The target was an HTH tetR-type domain-containing protein from Coriobacteriia.

Target sequence: MDTRKARSRQAIENAFLGLLLERDYTKITVADILTRSGVGRATFYAQFKGKDDLLAVFVGSVCAHALTKDGSLESDPAVQVEHVLRNLWERRDGVRALVSGAGSRRFADCLRHAIVARAAQAVPEHPSGPAGQMNRSFLLHHIAATFVGMVQWWAWNDFSVAPSDLAADYLRAILPLFSE

Starting minibinder sequence: SDEDDEEYQKKLSEYYDAMFGLQPILRAMLKGEDPEDIKKKLEELKKSDSEDLRELAEVFLSGDSDKIRDYIRKMMRMEPEFAEEIIEELEKKQ

This is the structural model for those sequences.
Amino acid sequence: MDTRKARSRQAIENAFLGLLLERDYTKITVADILTRSGVGRATFYAQFKGKDDLLAVFVGSVCAHALTKDGSLESDPAVQVEHVLRNLWERRDGVRALVSGAGSRRFADCLRHAIVARAAQAVPEHPSGPAGQMNRSFLLHHIAATFVGMVQWWAWNDFSVAPSDLAADYLRAILPLFSE
Amino acid sequence: SDEDDEEYQKKLSEYYDAMFGLQPILRAMLKGEDPEDIKKKLEELKKSDSEDLRELAEVFLSGDSDKIRDYIRKMMRMEPEFAEEIIEELEKKQ
């Protein structure tokens, strides 16, 4: 794959985040994104079906688990949660616009589904503690719902809590479910 | 409409299931886990009701380096430099 395609994808994300600083998600058009990013219409539609698809891909990248050079996935939940929160924090002006505007439902939907899928990979099929007595689907959705609520609260409070501190507080609420 | 929203929610779920289903497969390969254990995981995914998870399984079971590279680039298209680092490391472990 050509690195020019990878740079076109980066340019599209940067344009999208930049446009969120200027106008509500619902007012952003694909034409706006093309103009701001400098990529052609065919190039955009080769990668995204529209702005809602772009939003979903963006949220997925924020929630992606980073693989280190030696191939290790971080096993510490605090580091994993902090990683996602740092990705959101780095893009906080755009995230604030999404959370506080008419696009907030679309953003929350994407984030909820991403965290459900991410948690399904991290939570054992037979977890210890109270979690082992819970319906698995409910447990995963509870984790995702509280995560979305945390991000919304964080945006409402101007991202004033450091990502590491917020990750620790979130896990104080969640990890007891897995303790005997 | 409710039907359109329901389809949208389903597509989101399937997309993220495949995206985050990719991560443990990559991790297992990079750590040098037993290829037969990885193959078993992929064979189970091939039986999934999710078209996206079946695609993931079929690409990786094929053993085709070009298909695998293209798939990683597609799924990690917002992190292209990191995707190339992953591809490079996977190809070193052959």

All structures and effects reported here were predicted by computation, not measured.

In round 1, the binder mutations Tyr16Phe/Phe82Arg were predicted to impair binding severely. In the starting design, Tyr16 of helix 1 hydrogen-bonded to the backbone of target Ala56 and lay against Ala56, Gly60, Cys110, His113 and Ala114, while binder Phe82 of helix 5 contacted target Leu67. The variant could not be placed reliably, so either the missing hydroxyl or the new charge near a leucine could have been responsible.

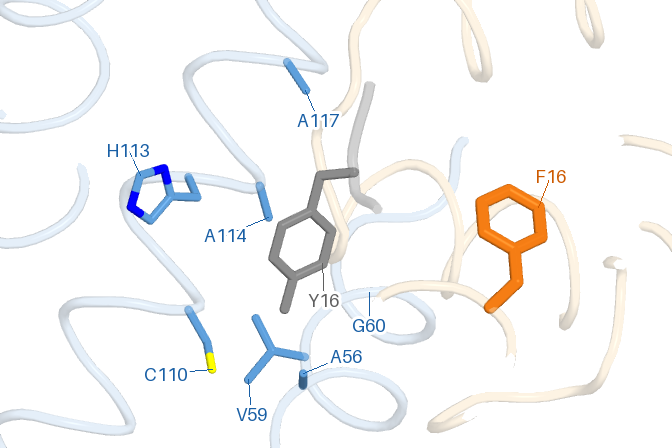
Tyr16Phe overlaid on the earlier pose, with the old side chain in gray, the new one in orange and target residues, including Ala56, Gly60 and His113, in blue. These views use one predicted model apiece and draw its polar contacts as dashes; the text follows the consensus of the predictions, so the two can differ.

Round 2 tested Arg27Tyr/Ile86Arg, which was predicted to bind far more weakly than the starting design. Binder Arg27 had rested on target Leu73, and binder Ile86 had only grazed target Leu67. No dependable pose emerged, and the effects of the two mutations could not be separated.

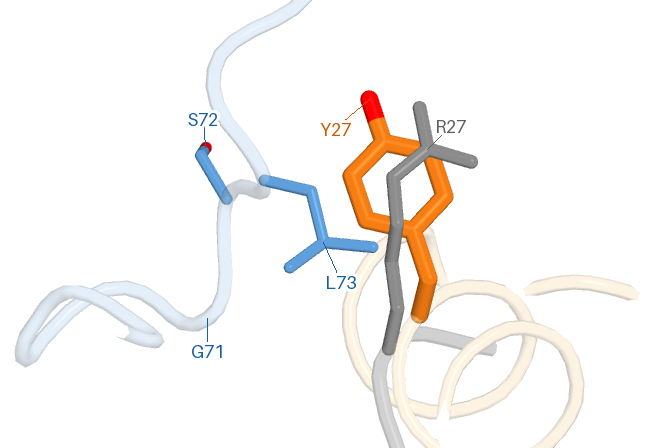
Arg27Tyr overlaid on the earlier pose beside target Gly71, Ser72 and Leu73.

In round 3, Phe20Tyr/Met78Arg was predicted to be deleterious, and the starting design remained the running best. Binder Phe20 had sat among target Cys63, Ala64, Ala114, Ala117 and Arg118, while Met78, in a binder loop, met target Glu13, Phe48, Val57 and Ser61. Both mutations added polarity at partly nonpolar sites, but the variant's uncertain placement left the cause open.

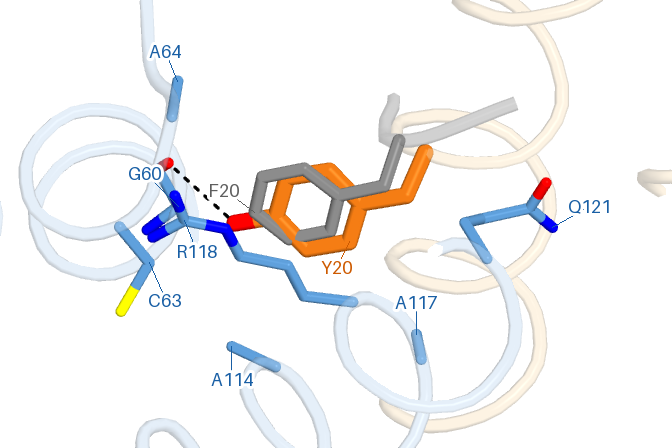
Phe20Tyr among target Cys63, Ala64, Ala114, Ala117 and Arg118.

Met19Phe, in round 4, was predicted to improve binding and was carried forward. Methionine at this helix 1 position had touched target Gly60, whereas phenylalanine also reached Ala64, suggesting that a broad ring covered these small residues better. Elsewhere, binder Lys31 gained contact with target Gly71, and binder Arg77 formed a salt bridge with target Asp53.

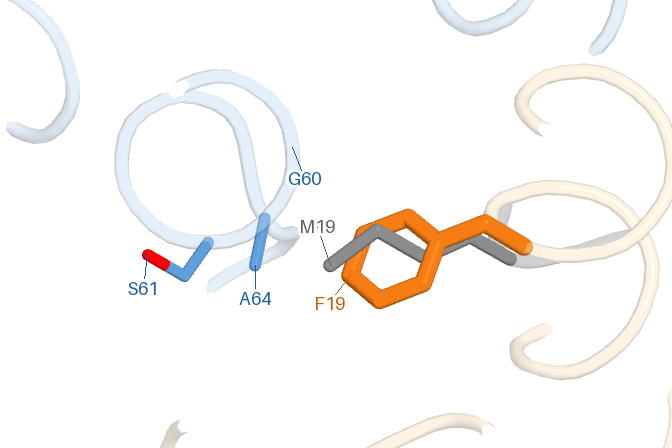
Met19Phe beside target Gly60, Ser61 and Ala64.

Round 5 introduced Phe20Glu, which made the design much less likely to bind, by the model. In the running best, the ring lay against target Cys63, Ala114, Ala117 and Arg118. The variant had no reliable pose, but a carboxylate was probably a poor replacement on this largely nonpolar patch, despite the nearby arginine.

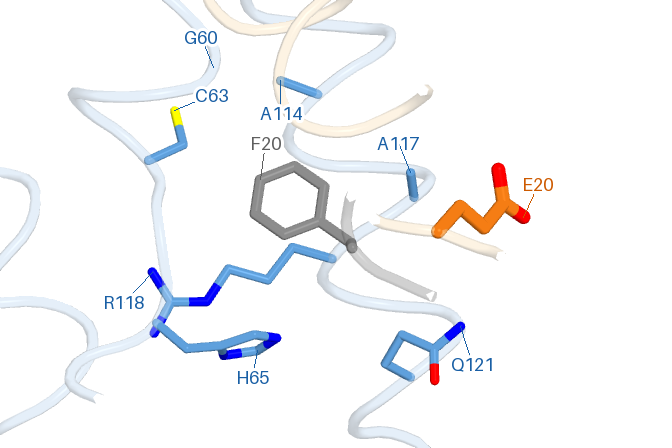
Phe20Glu overlaid on the earlier pose near target Cys63, Ala114, Ala117 and Arg118.

In round 6, Tyr16Phe/Glu84Val was predicted to bind far worse. Binder Glu84, in helix 5, had contacted target Met1, and the new contacts could not be established. This result and that of round 1 cast suspicion on losing the tyrosine's hydrogen bond to target Ala56, although neither round isolated Tyr16Phe.

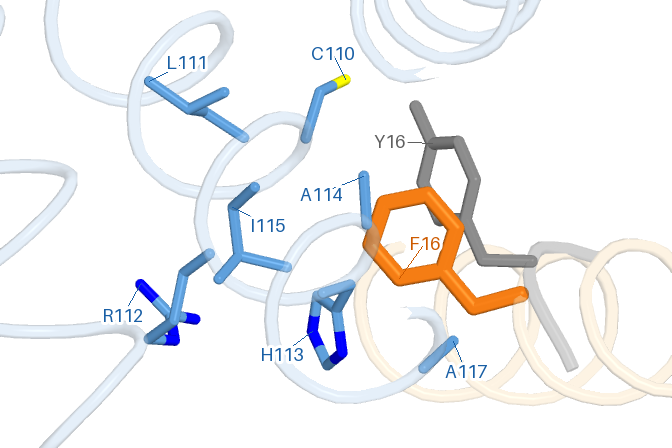
Tyr16Phe overlaid on the earlier pose near target Cys110, His113 and Ala114.

The round 7 mutation, Met78Val, was predicted to impair binding. Methionine had reached target Glu13, Phe48, Val57, Phe58 and Ser61, of which the shorter, branched valine retained only Val57. Binder Tyr15, Phe19 and Leu30 also lost their respective contacts with target Val57, Ala64 and Gly71, suggesting a disturbance that spread beyond the loop.

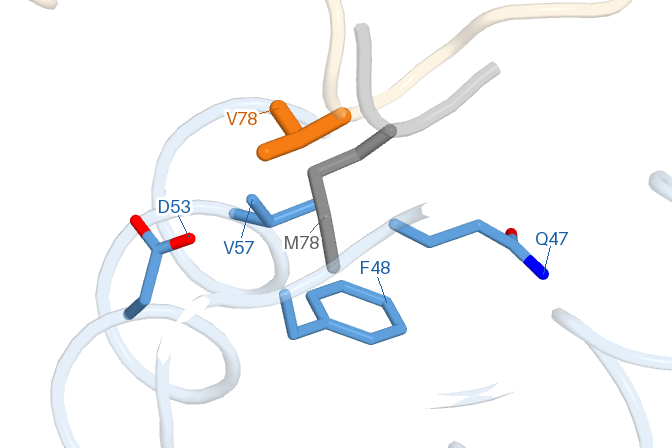
Met78Val, with the old binder overlaid on the new pose, near target Gln47, Phe48, Asp53 and Val57.

In round 8, Met78Gly was predicted to bind more tightly, and it joined Met19Phe in the running best. The methionine contacts disappeared, as did that between binder Tyr15 and target Val57, but the glycine backbone hydrogen-bonded to target Arg9. Lost bulk alone therefore could not explain the valine result. Glycine may have allowed a loop conformation that the more restricted valine could not adopt.

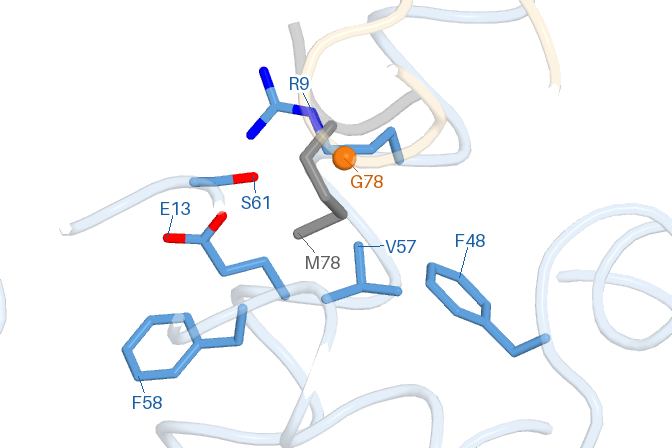
Met78Gly near target Arg9, Glu13, Phe48 and Val57.

Lys31Leu was predicted to be strongly deleterious in round 9. This helix 1 lysine had touched Gly71 in a target loop, and the leucine variant could not be positioned with confidence. So modest a contact did not explain the size of the effect.

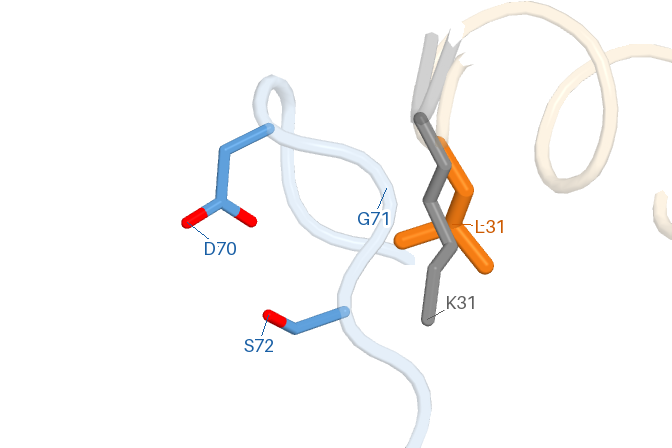
Lys31Leu overlaid on the earlier pose beside target Asp70, Gly71 and Ser72.

Round 10 combined Gly21Thr/Phe82Gln, which was predicted to be beneficial, and both mutations were kept. Binder Gly21 had scarcely reached target Gln121, whereas threonine hydrogen-bonded to it. Binder Phe82 had lain against target Leu67 and Thr68, whereas glutamine only brushed Leu67. Binder Pro24 gained contact with target Leu73, and binder Arg27 met target Leu67 and hydrogen-bonded to the Gly71 backbone, although binder Phe19 and Phe20 lost target Ala64. The threonine's hydrogen bond or a closer fit of the target loop against helix 1 may have helped, but neither mutation could be credited alone.

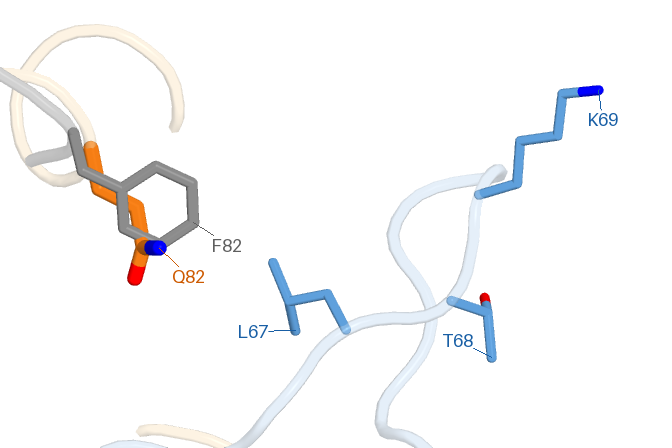
Phe82Gln beside target Leu67, Thr68 and Lys69.

In round 11, Pro80Val was predicted to be neutral and was not retained. Proline and valine at this helix 5 position both contacted target Lys5, Ala6 and Arg9, so either compact nonpolar side chain appeared to suffice.

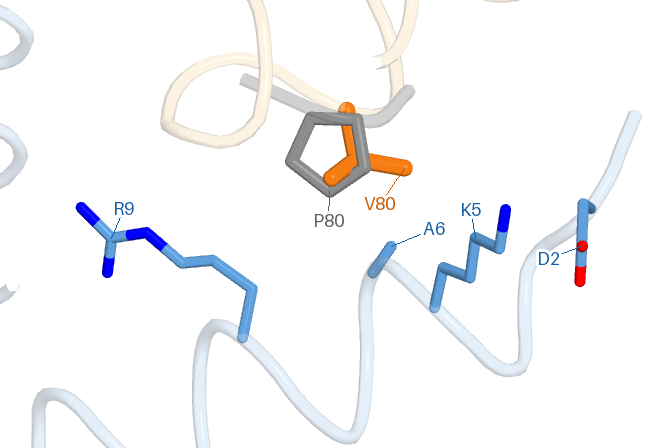
Pro80Val beside target Lys5, Ala6 and Arg9.

Phe20Tyr, tested alone in round 12, left predicted binding about the same and was not adopted. Tyrosine kept the ring's contacts with target Cys63, Ala114, Ala117 and Arg118, added Gly60 and His65, and hydrogen-bonded to the Gly60 backbone. The backbone of binder Gly78 also gained a hydrogen bond to target Ser61. The cost of burying a hydroxyl may have offset these gains. This tolerance pointed toward Met78Arg as the liability in round 3, although the background differed.

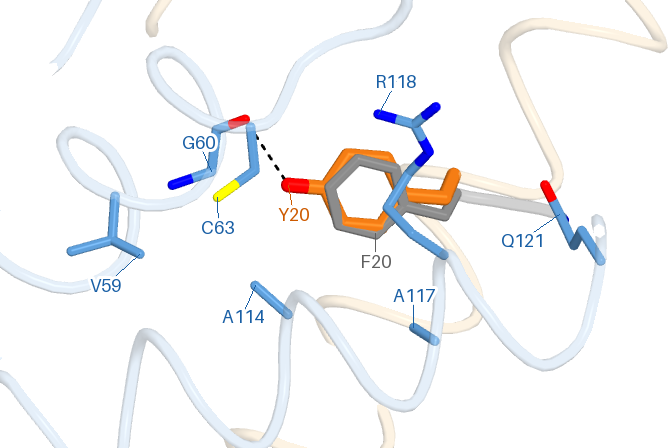
Phe20Tyr among target Gly60, Cys63, Ala114, Ala117 and Arg118.

In round 13, Phe19His was predicted to bind about as well as the running best, which stayed unchanged. Histidine only skimmed target Gly60, on which phenylalanine had rested, but binder Phe20 picked up contact with that glycine and may have compensated.

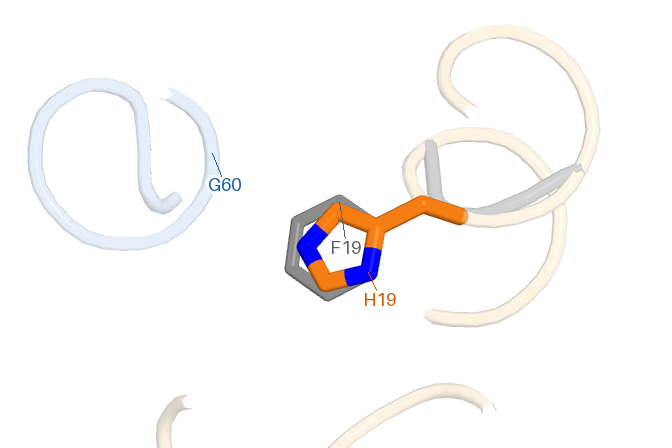
Phe19His beside target Gly60.

Round 14 tested Leu12Tyr/Tyr16Val, which was predicted to impair binding greatly. Binder Leu12 had lain against target Asp109, Cys110 and His113; tyrosine instead met Asp52, Asp53 and Ala56 and hydrogen-bonded to the Asp53 backbone. Binder Val16 retained only target His113 and Ala114. Binder Ser13 and Tyr15 gained contacts with target His113 and Val57, respectively, but binder Asp5 lost its salt bridge to target Arg105, and binder Gln9 its hydrogen bond to target Asp109. Together, the mutations seemed to seat helix 1 less favorably.

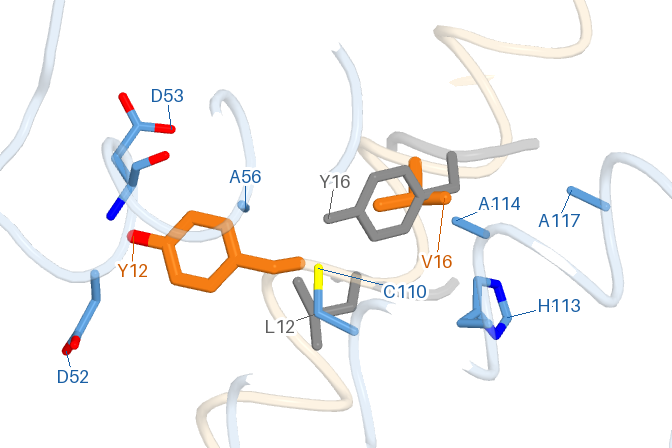
Leu12Tyr/Tyr16Val near target Asp52, Asp53, Ala56, Cys110, His113 and Ala114.

In round 15, Ser13Ile/Phe20Glu was predicted to bind much more weakly. Isoleucine made fuller contact with target His113 than serine had. Glutamate kept target Ala117 and Arg118 and reached Gln121, but left Cys63 and Ala114. Binder Phe19 and Pro24 also parted from target Gly60 and Leu73, respectively. Given round 5, Phe20Glu was the likelier cause.

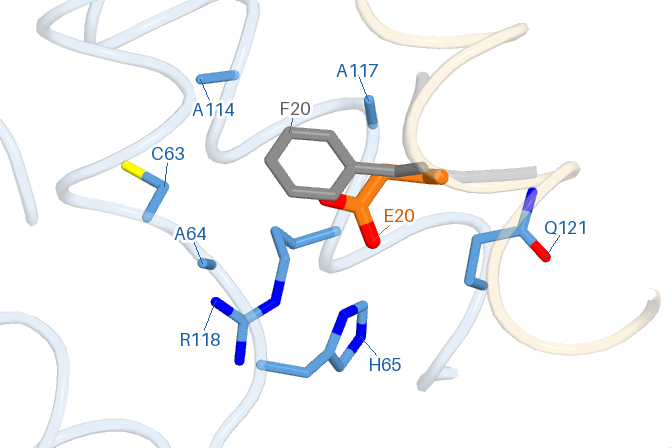
Phe20Glu near target Cys63, Ala114, Ala117, Arg118 and Gln121.

Tyr16Leu, in round 16, was predicted to bind worse. Leucine kept target His113 and Ala114 but lost Ala56, Gly60, Cys110 and the backbone hydrogen bond. Binder Leu12, Tyr15 and Phe20 gained contacts with target Ala56, Val57 and Gly60, respectively, while binder Gln9 lost its hydrogen bond to target Arg112. The neighbors apparently could not replace the tyrosine's reach and hydroxyl.

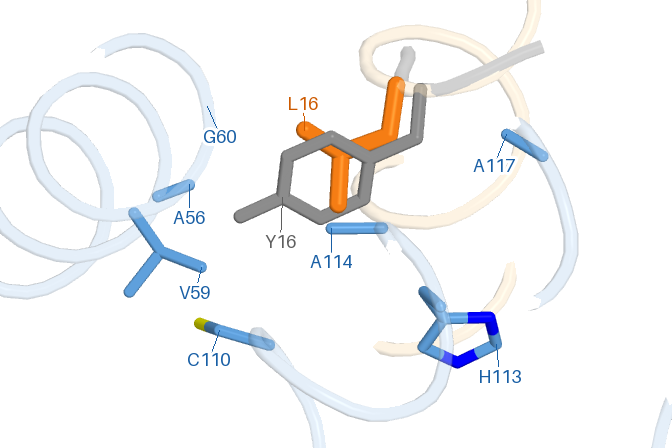
Tyr16Leu among target Ala56, Gly60, Cys110, His113 and Ala114.

In round 17, Tyr15Phe/Tyr16Asp was predicted to be highly deleterious. Binder Tyr15 had made only glancing contact with target Ala56 and Val57, whereas binder Tyr16 was extensively engaged. A short, charged aspartate in its place was the more plausible cause, although the mutations were not separated and no trustworthy pose was obtained.

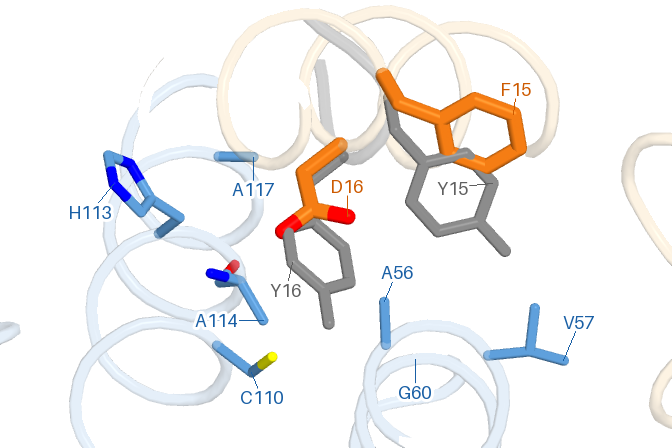
Tyr15Phe/Tyr16Asp overlaid on the earlier pose near target Ala56, Val57, Gly60 and His113.

The best design overall came from round 10 and carried Met19Phe/Gly21Thr/Met78Gly/Phe82Gln. It was predicted to bind far better than the starting design, with a confidently modelled interface.

Final sequence: SDEDDEEYQKKLSEYYDAFFTLQPILRAMLKGEDPEDIKKKLEELKKSDSEDLRELAEVFLSGDSDKIRDYIRKMMRGEPEQAEEIIEELEKKQ

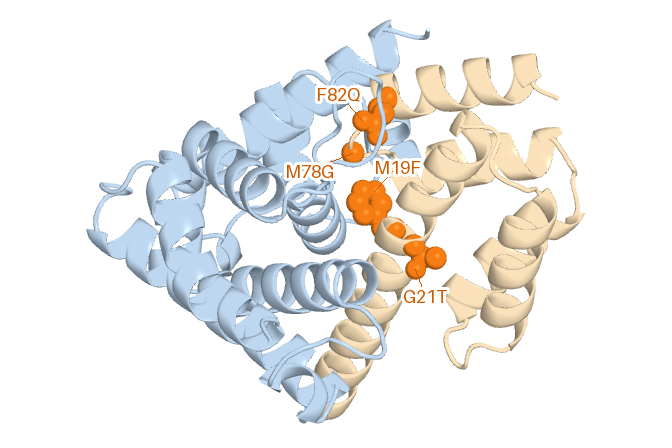
The final complex, with the target in pale blue, the binder in pale orange and the side chains that differ from the start as orange spheres.

Overall, the predictions favored a binder anchored by aromatic residues on helix 1. Position 16 was best served by tyrosine, which spanned target Gly60, Cys110, His113 and Ala114 and hydrogen-bonded to the Ala56 backbone. Binder position 20 accepted phenylalanine or tyrosine against target Cys63, Ala114, Ala117 and Arg118. At binder position 19, phenylalanine was preferred to methionine, and histidine later did about as well. On one side of this core, binder Leu12 lay against target Cys110 and His113, binder Gln9 hydrogen-bonded to target Asp109, Arg112 and His113, and binder Asp5 paired with target Arg105 and Arg106, though Gln9 and Asp5 were never varied. On the other side, binder Pro24 and Arg27 engaged the target loop around Leu73.

The predictions also favored binder Thr21 and Gln82 as a pair, glycine at position 78 beside the salt bridge from binder Arg77 to target Asp53, and proline or valine at binder position 80. They disfavored glutamate at 20, valine at 78, leucine at 31, the Arg27Tyr/Ile86Arg combination and every tested variant that replaced Tyr16.